The target is [ribosomal protein bS18]-alanine N-acetyltransferase from Alphaproteobacteria.

Target sequence: MNQLLRPLARADATAAAALHAMCFPDPWSVKSFEETFEDEAVRAHGFWLGEQLVSFAMTKEVAGEADLLTIATDPARRLHGYAAQLIGALIVELEGAGITRMTLEVAEDNRAARQLYVRFGFTEDGRRRRYYEAGRDTPVDAVLMSRHLGV

Starting minibinder sequence: SDSGRMSPEQEAQLAEVLEQARRNGASPRSLAARERYARTEFAIIRRLQPGLSEEEAFAEARRQLLDVQRFYQNLRSYRQ

Structure prediction before any mutation:
């Protein structure tokens, strides 16, 4: 089965919502994905194996910067490098479009994601205290991270 | 600014990847972004993983750049 990396559109919202629900305790609705994919400031790309969406990422661009809204990979297919490939592609694509900074928020207890972002040159800018509560006994901070793009 | 310095052999390998991208239609702005990406990743890897040799760090940065190239190749195939 060949993997295919392509842009996502409104028609992909059901697949995105299903995958997001496998990855996050407080998942976005299908309607939220539909609205987000129609937003002209949003870029979204996904990896497909046949008809199955196995990983995707979304950014929203405002005022020359891009925020990584979400990145999700099928738990059964982690360690295949999908998230790393999406991040690298977004960095190059966004810089090529003139974006100068990329930002994100990540749960402090998501050690794998935080290490991946550090590996891709993101640094911590701050925290939102006790921001993530769903699926946890005790709320955890959101770690705010960013990376400069370009010169 | 100097932490991303590459050997002549590494420069030649980077140039080969970028030339292949140019032949495949990458714009000058995209090529500049890909070059900066590879150099920045090389410098980051050397700083964060000092146990890797310079050759290992370059190999990892080059692998990351090739992943980006595959992204664009897949995108082009999707649109045909």
């Amino acid at each position: 089965m060949n993997q295919l990396l392509r842009p996502l559109a409104r028609a992909d919202a059901t697949a995105a919502a299903a995958l997001h629900a496998m990855c996050f305790p407080d998942p976005w609705s299908v309607k939220s994905f539909e609205e987000t994919f129609e937003d002209e400031a949003v870029r979204a790309h996904g990896f497909w194996l046949g008809e199955q969406l196995v990983s995707f990422a979304m950014t929203k661009e405002v005022a020359g910067e891009a925020d990584l809204l979400t990145i999700a990979t099928d738990p059964a297919r982690r360690l295949h490098g999908y998230a790393a490939q999406l991040i690298g592609a977004l960095i190059v694509e966004l810089e090529g479009a003139g974006i100068t900074r990329m930002t994100l928020e990540v749960a402090e207890d998501n050690r794998a994601a935080r290490q991946l972002y550090v590996r891709f040159g993101f640094t911590e800018d701050g925290r939102r205290r006790r921001y993530y509560e769903a699926g946890r006994d005790t709320p955890v901070d959101a770690v705010l991270m960013s990376r400069h793009l370009g010169v | 600014s100097d932490s991303g310095r590459m050997s002549p052999e590494q420069e030649a390998q980077l140039a080969e990847v970028l030339e292949q991208a140019r032949r495949n239609g990458a714009s000058p702005r995209s090529l500049a972004a890909r070059e900066r990406y590879a150099r920045t990743e090389f410098a980051i890897i050397r700083r964060l993983q000092p146990g890797l040799s310079e050759e290992e760090a370059f190999a990892e940065a080059r692998r990351q750049l090739l992943d980006v190239q595959r992204f664009y190749q897949n995108l082009r195939s999707y649109r045909q």

All structures and outcomes here are computed from predicted models of the interface, not measured.

Say whether the binder mutations Q64->G, D67->S and Y78->K together raise predicted binding. They don't; they lower it, and the starting design remains the incumbent. On its helix 3, Q64 hydrogen-bonds to target R119, D67 rests against target Q85, and Y78 covers target R6 and P7. The candidate cannot be placed reliably on the target, and no single mutation can be blamed.

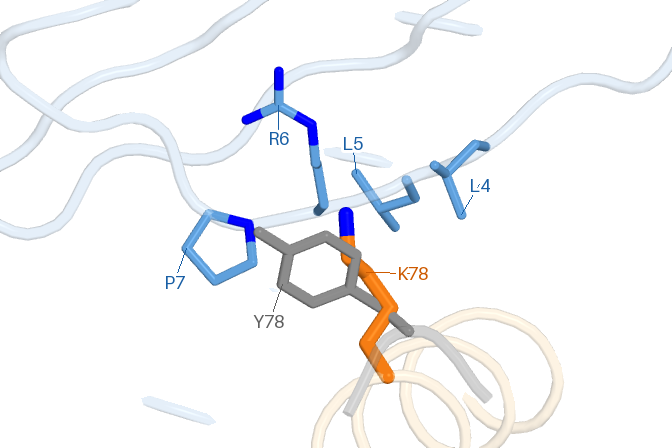
Y78->K is overlaid on the earlier pose by target L4, L5, R6 and P7, with the old side chain gray, the new one orange and target residues blue. Only one of the repeated predictions is pictured each time, with dashes for its possible hydrogen bonds; a bond that most other predictions lack is treated as absent in the text.

What do Y37->F and E41->Q do to predicted affinity? They raise it greatly, and both are kept. On binder helix 2, F37 retains the tyrosine's contacts with target G88, I91 and V92 and adds F120. Binder Q41 trades salt bridges with target R119 and R147 for a hydrogen bond to the R119 backbone and contact with F120. Shedding a hydroxyl and a charge plausibly suits this largely nonpolar patch, though their contributions cannot be separated.

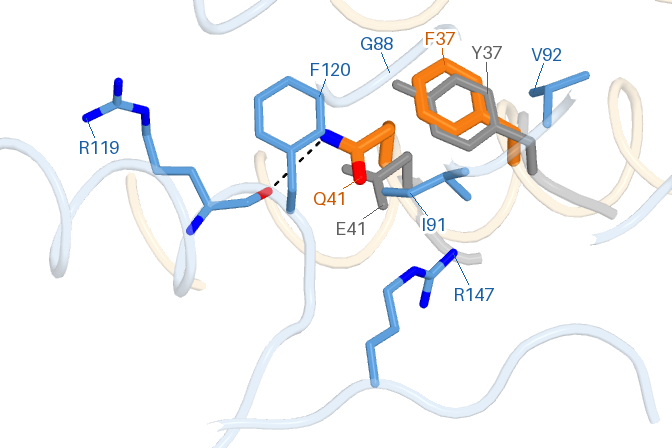
Y37->F and E41->Q are shown with target G88, I91, V92, R119, F120 and R147.

Might a candidate with R36->T, F37->I and Y78->F be expected to bind more poorly? Yes, far poorer binding is expected. The binder adopts a different pose, in which T36 lies by target R119 and F120 and the salt bridge to target E95 is gone. Binder I37 misses target I91 and V92, while F78 finds no lasting partner.

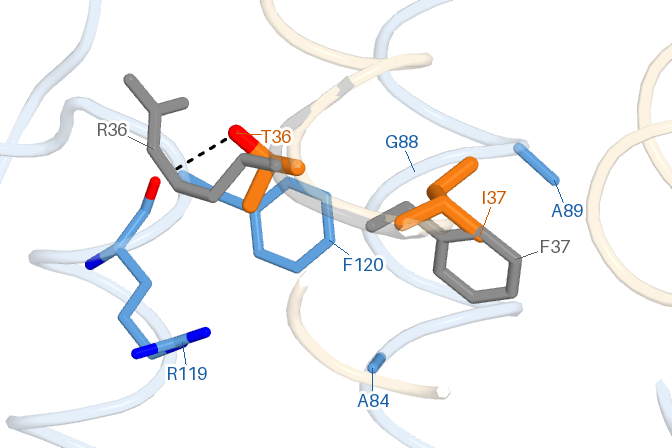
F37->I and R36->T appear near target G88, R119 and F120, with the old binder overlaid on the new pose.

True or false: with R29->G, F37->Q and Q41->I, the binder is no longer predicted to bind as well as the incumbent. True, by a wide margin, and no dependable pose emerges. Binder R29 only grazes the target beforehand, so the likelier causes are a polar group replacing the F37 ring and the loss of Q41's hydrogen bond.

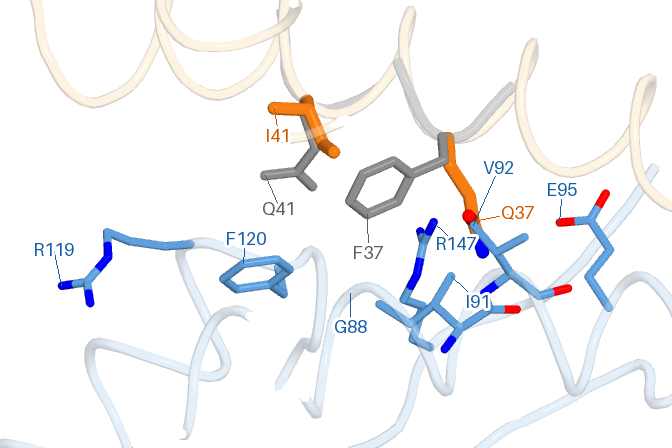
F37->Q and Q41->I are overlaid on the earlier pose by target I91, V92, R119 and F120.

Do A32->E and F37->S strengthen modelled binding? No, it gets much weaker, and the binder's placement becomes uncertain. Serine cannot fill the space of the binder's F37 ring, and glutamate at 32 may repel target E95, which the alanine brushes. Either could contribute.

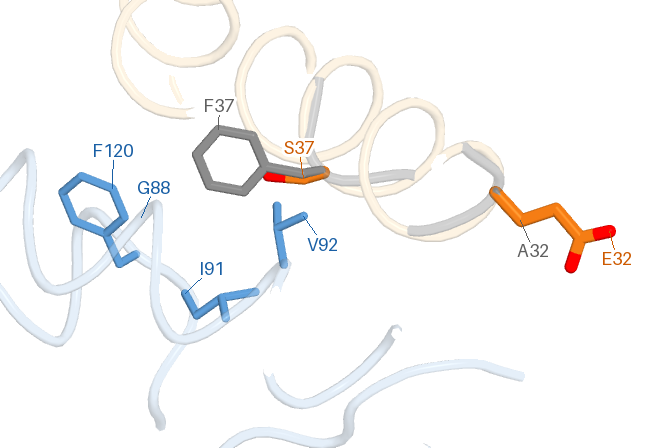
F37->S and A32->E are overlaid on the earlier pose by target G88, I91, V92 and F120.

Does the R34->M candidate outperform the incumbent in predicted binding? Yes, and it takes over. Both side chains merely skim target V92, so the contacts do not explain the gain. An uncharged, flexible chain may simply sit more comfortably beside a valine.

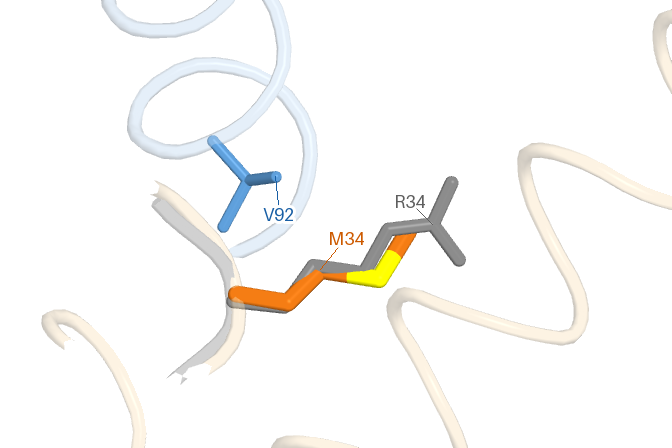
R34->M is shown beside target V92.

Say whether A33->S raises predicted binding. It doesn't; it lowers it. Binder A33 fits against target V92 and E95. Serine keeps E95 and adds a hydrogen bond to the target's G96 backbone, but loses V92. The new bond apparently does not repay the lost nonpolar contact.

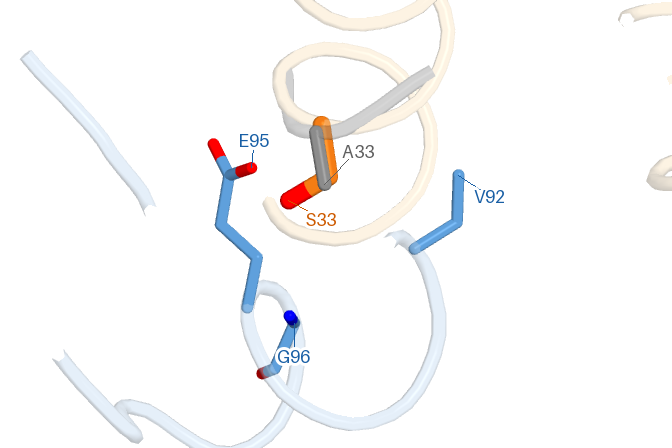
A33->S is shown with target V92, E95 and G96.

What does Q41->K do to computed affinity? It reduces it sharply, leaving no trustworthy pose. Binder Q41 bonds to the backbone of target R119 and touches F120. Lysine would bring a positive charge near target R119 and R147, so repulsion is a reasonable inference.

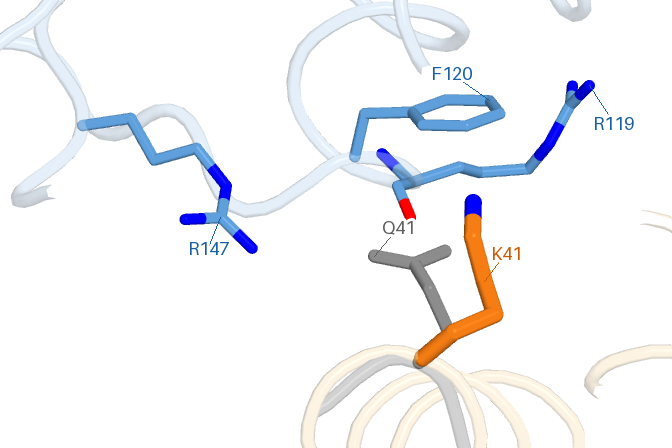
Q41->K is overlaid on the earlier pose by target R119, F120 and R147.

Might A33->P, D67->E and L75->E be expected to weaken binding? Yes, much weaker binding is expected. All three positions keep their partners, but binder E75, while hydrogen-bonding to target H45, sits near the like charge of target E93. Proline may also strain helix 2. Elsewhere, binder R29 and Q64 lose their packing against target G96 and F120, respectively.

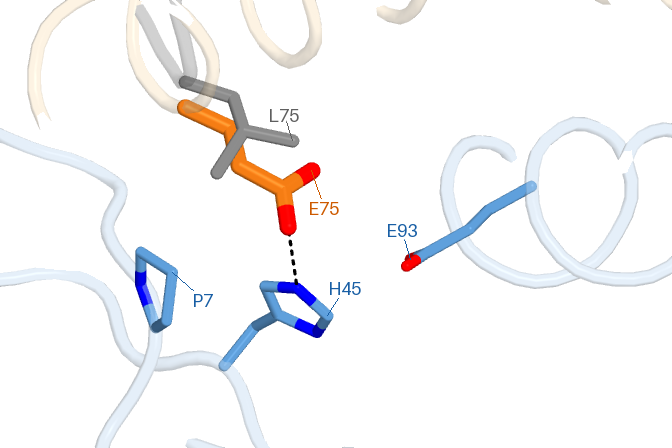
L75->E is shown with target P7, H45 and E93.

True or false: with M34->F, predicted binding falls below the incumbent's. True. The ring presses more fully on target V92, and binder R29 and L75 gain contacts. However, binder F37 loses target I91, Q64 loses target F120, Y72 loses target V92, and R79 approaches the like-charged target R43. The ring's bulk seems to unsettle the wider interface.

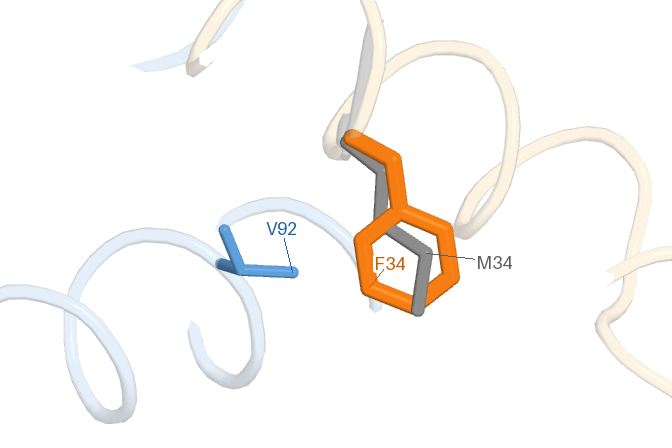
M34->F is shown beside target V92.

Do V68->P, F71->I and Y72->H strengthen predicted binding? No, it gets far weaker, with no clear binding arrangement. In the incumbent, V68 sits against target G88, A89 and V92, F71 against target L5, H45 and A89, and Y72 against target V92 and E93. Proline within helix 3 is a natural suspect, but this candidate does not isolate it.

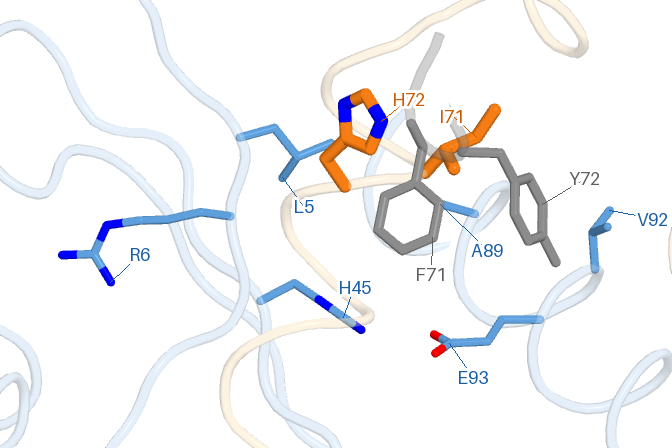
Y72->H and F71->I are overlaid on the earlier pose by target L5, H45, A89, V92 and E93.

Is the A33->Y candidate predicted to outperform the incumbent? No, it underperforms badly and has no reliable pose. The binder's alanine lies close against target V92 and E95, probably leaving too little room for an aromatic ring.

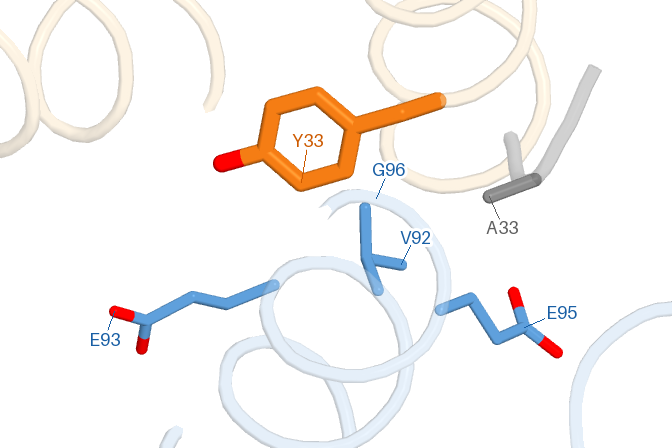
A33->Y is shown with target V92, E93, E95 and G96.

Say whether F37->L raises modelled binding. It doesn't; it lowers it. Leucine still meets target G88, I91 and V92 but not F120, and binder Y72 loses its hold on target E93. Being hydrophobic seems insufficient here without the reach of the phenyl ring.

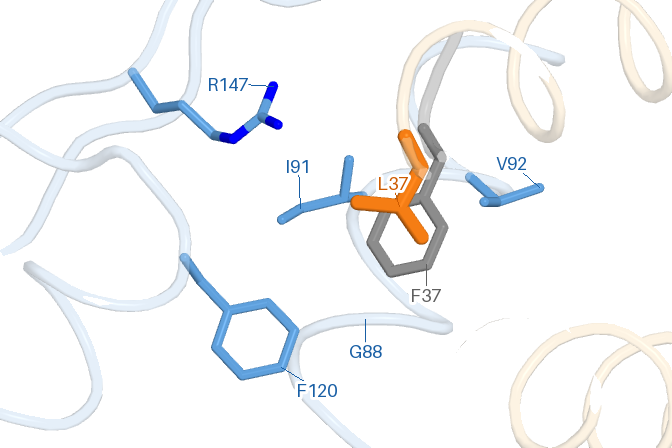
F37->L is shown with target G88, I91, V92 and F120.

What do Q64->F and F71->Y do to predicted affinity? They reduce it. Binder F64 touches target F120 as the glutamine does, while Y71 keeps the old ring's contacts and adds hydrogen bonds to target H45 and E93. These contacts do not account for the decline. Stripping water from the hydroxyl could be costly, or F64 could be responsible.

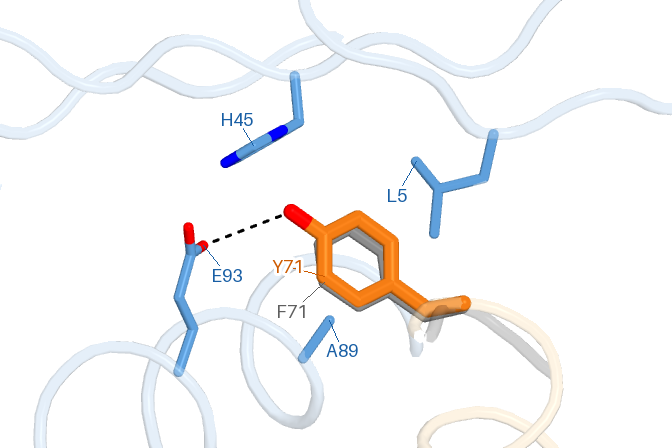
F71->Y is shown with target L5, H45, A89 and E93.

Might the M34->Y candidate be expected to bind more poorly? Yes, far more poorly. Like phenylalanine, tyrosine leans on target V92 while binder Q64 parts from target F120. Both results suggest that position 34 accommodates rings badly, though the contacts leave tyrosine's larger penalty unexplained.

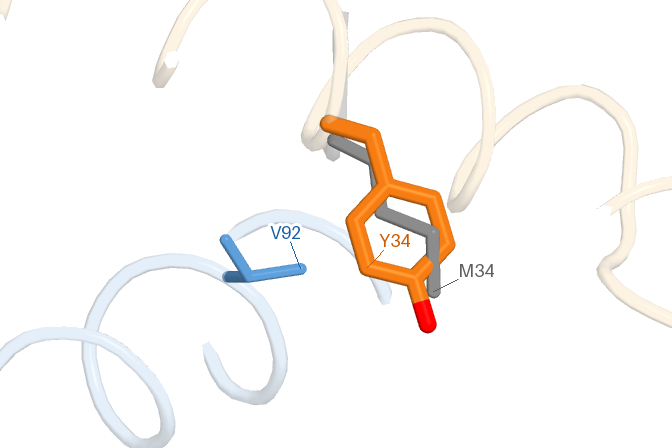
M34->Y is shown beside target V92.

True or false: with F71->I, the binder is no longer predicted to bind as well as the incumbent. False; it should bind better, and the mutation is kept. Isoleucine retains target L5 and A89 and exchanges H45 for F47 and Q85. Binder R70 gains a hydrogen bond to target Q85, although binder Y72 loses its contacts. The branched chain may fit this surface better, a benefit hidden when it came with V68->P and Y72->H.

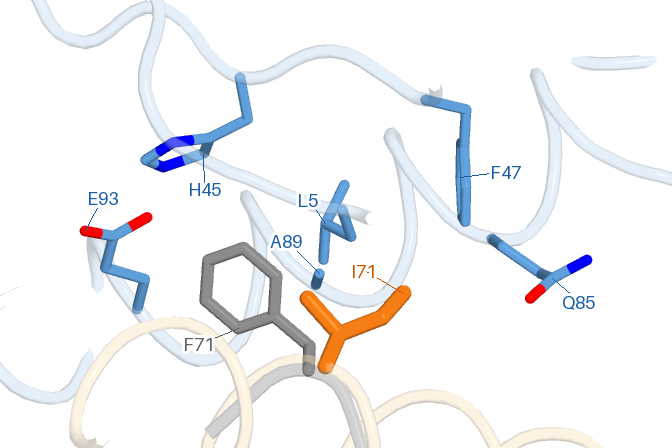
F71->I is shown with target L5, H45, F47, Q85 and A89.

Do S30->I, Y72->H and N74->I strengthen computed binding? Yes, and all three are carried forward. Binder I30 settles onto target V92 and G96, and I74 onto target L5, where their polar predecessors hardly reach. Binder H72 hydrogen-bonds to target E93, replacing a disengaged tyrosine. Binder L75 gains target E93 but loses R6, and I71 loses target F47. The added packing and the new bond may both help.

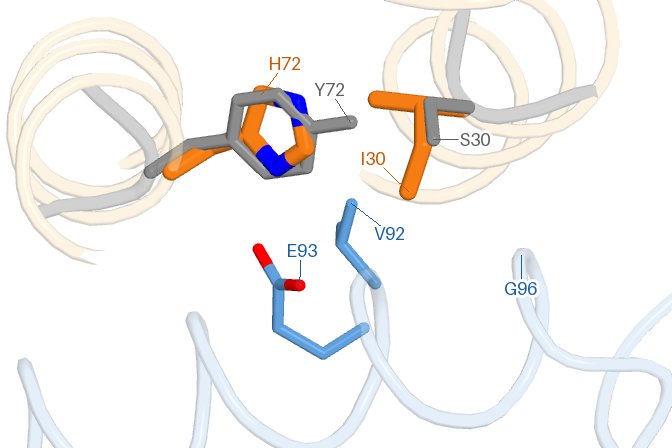
S30->I and Y72->H are shown with target V92, E93 and G96.

Does a candidate with R29->S, R36->Q and Y78->W outperform the incumbent in predicted binding? No, it falls far short. Binder Q36 lacks the salt bridge to target E95, S29 leaves target G96, and H72 loses its bond to target E93. Binder W78 adds target H45, and R79 finds new partners, including a salt bridge with target E61, but these evidently do not compensate.

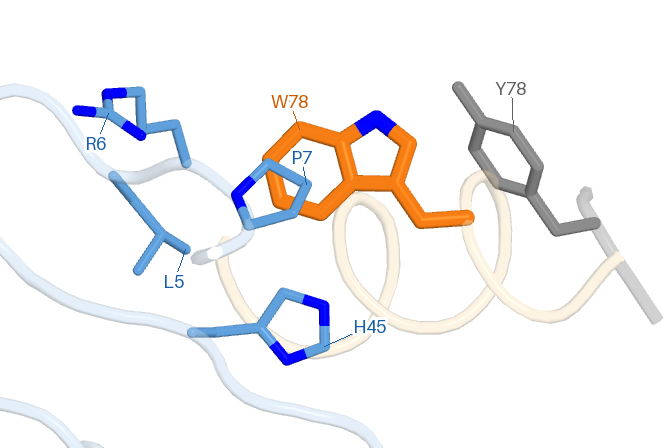
Y78->W appears near target L5, R6, P7 and H45, with the old binder overlaid on the new pose.

Say whether R29->S alone raises predicted binding. It doesn't; binding is about flat, and the incumbent stays. Serine preserves the packing and backbone hydrogen bond at target G96, though binder M34 slips off target V92. The preceding loss therefore more likely involves R36->Q or Y78->W.

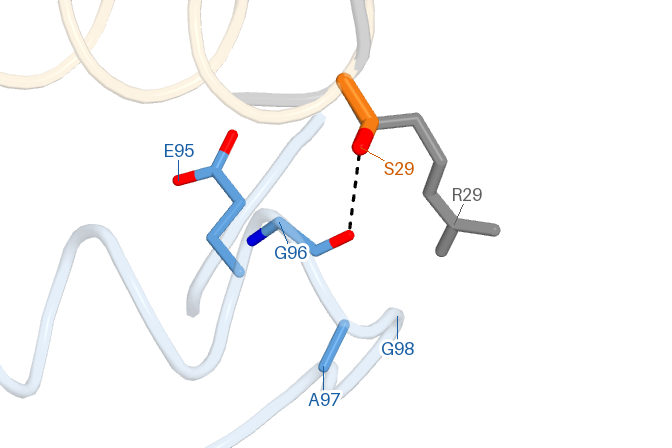
R29->S is shown with target E95, G96, A97 and G98.

The best design carries S30->I, R34->M, Y37->F, E41->Q, F71->I, Y72->H and N74->I, and is predicted to bind far better than the start, with a confidently modelled interface.

Final sequence: SDSGRMSPEQEAQLAEVLEQARRNGASPRILAAMERFARTQFAIIRRLQPGLSEEEAFAEARRQLLDVQRIHQILRSYRQ

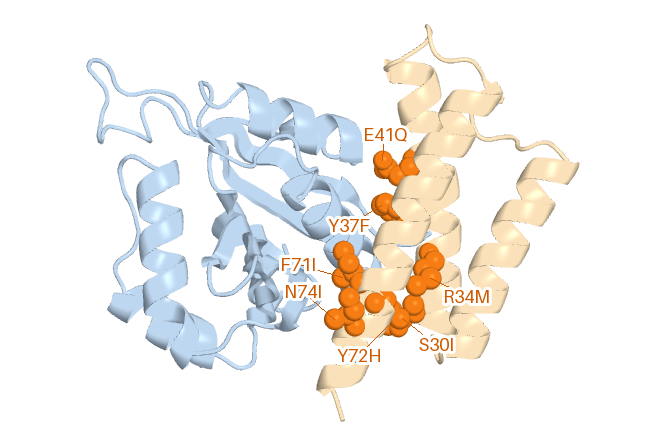
The whole final complex shows the target in pale blue and the binder in pale orange, with side chains that differ from the start as orange spheres.

The predictions favor a binder that covers the target's helical surface at G88, A89, I91, V92 and F120 with closely fitting nonpolar side chains. On binder helix 2, that means a small alanine at 33, a flexible methionine at 34 and phenylalanine at 37. Neutral glutamine at 41 bonds to the target's R119 backbone. Isoleucine at 30 and arginine at 36, which pairs with target E95, have support only from combined mutations, while position 29 accepts arginine or serine.

On binder helix 3, the predictions favor isoleucine over phenylalanine at 71. With less certainty, they support valine at 68, histidine at 72 facing target E93, isoleucine at 74 against target L5, and leucine at 75 and tyrosine at 78 over target P7. They disfavor rings at 33 or 34, smaller or polar residues at 37 and lysine at 41, and possibly helical prolines and an acid beside target E93. Extra hydrogen bonds alone do not ensure better predicted binding.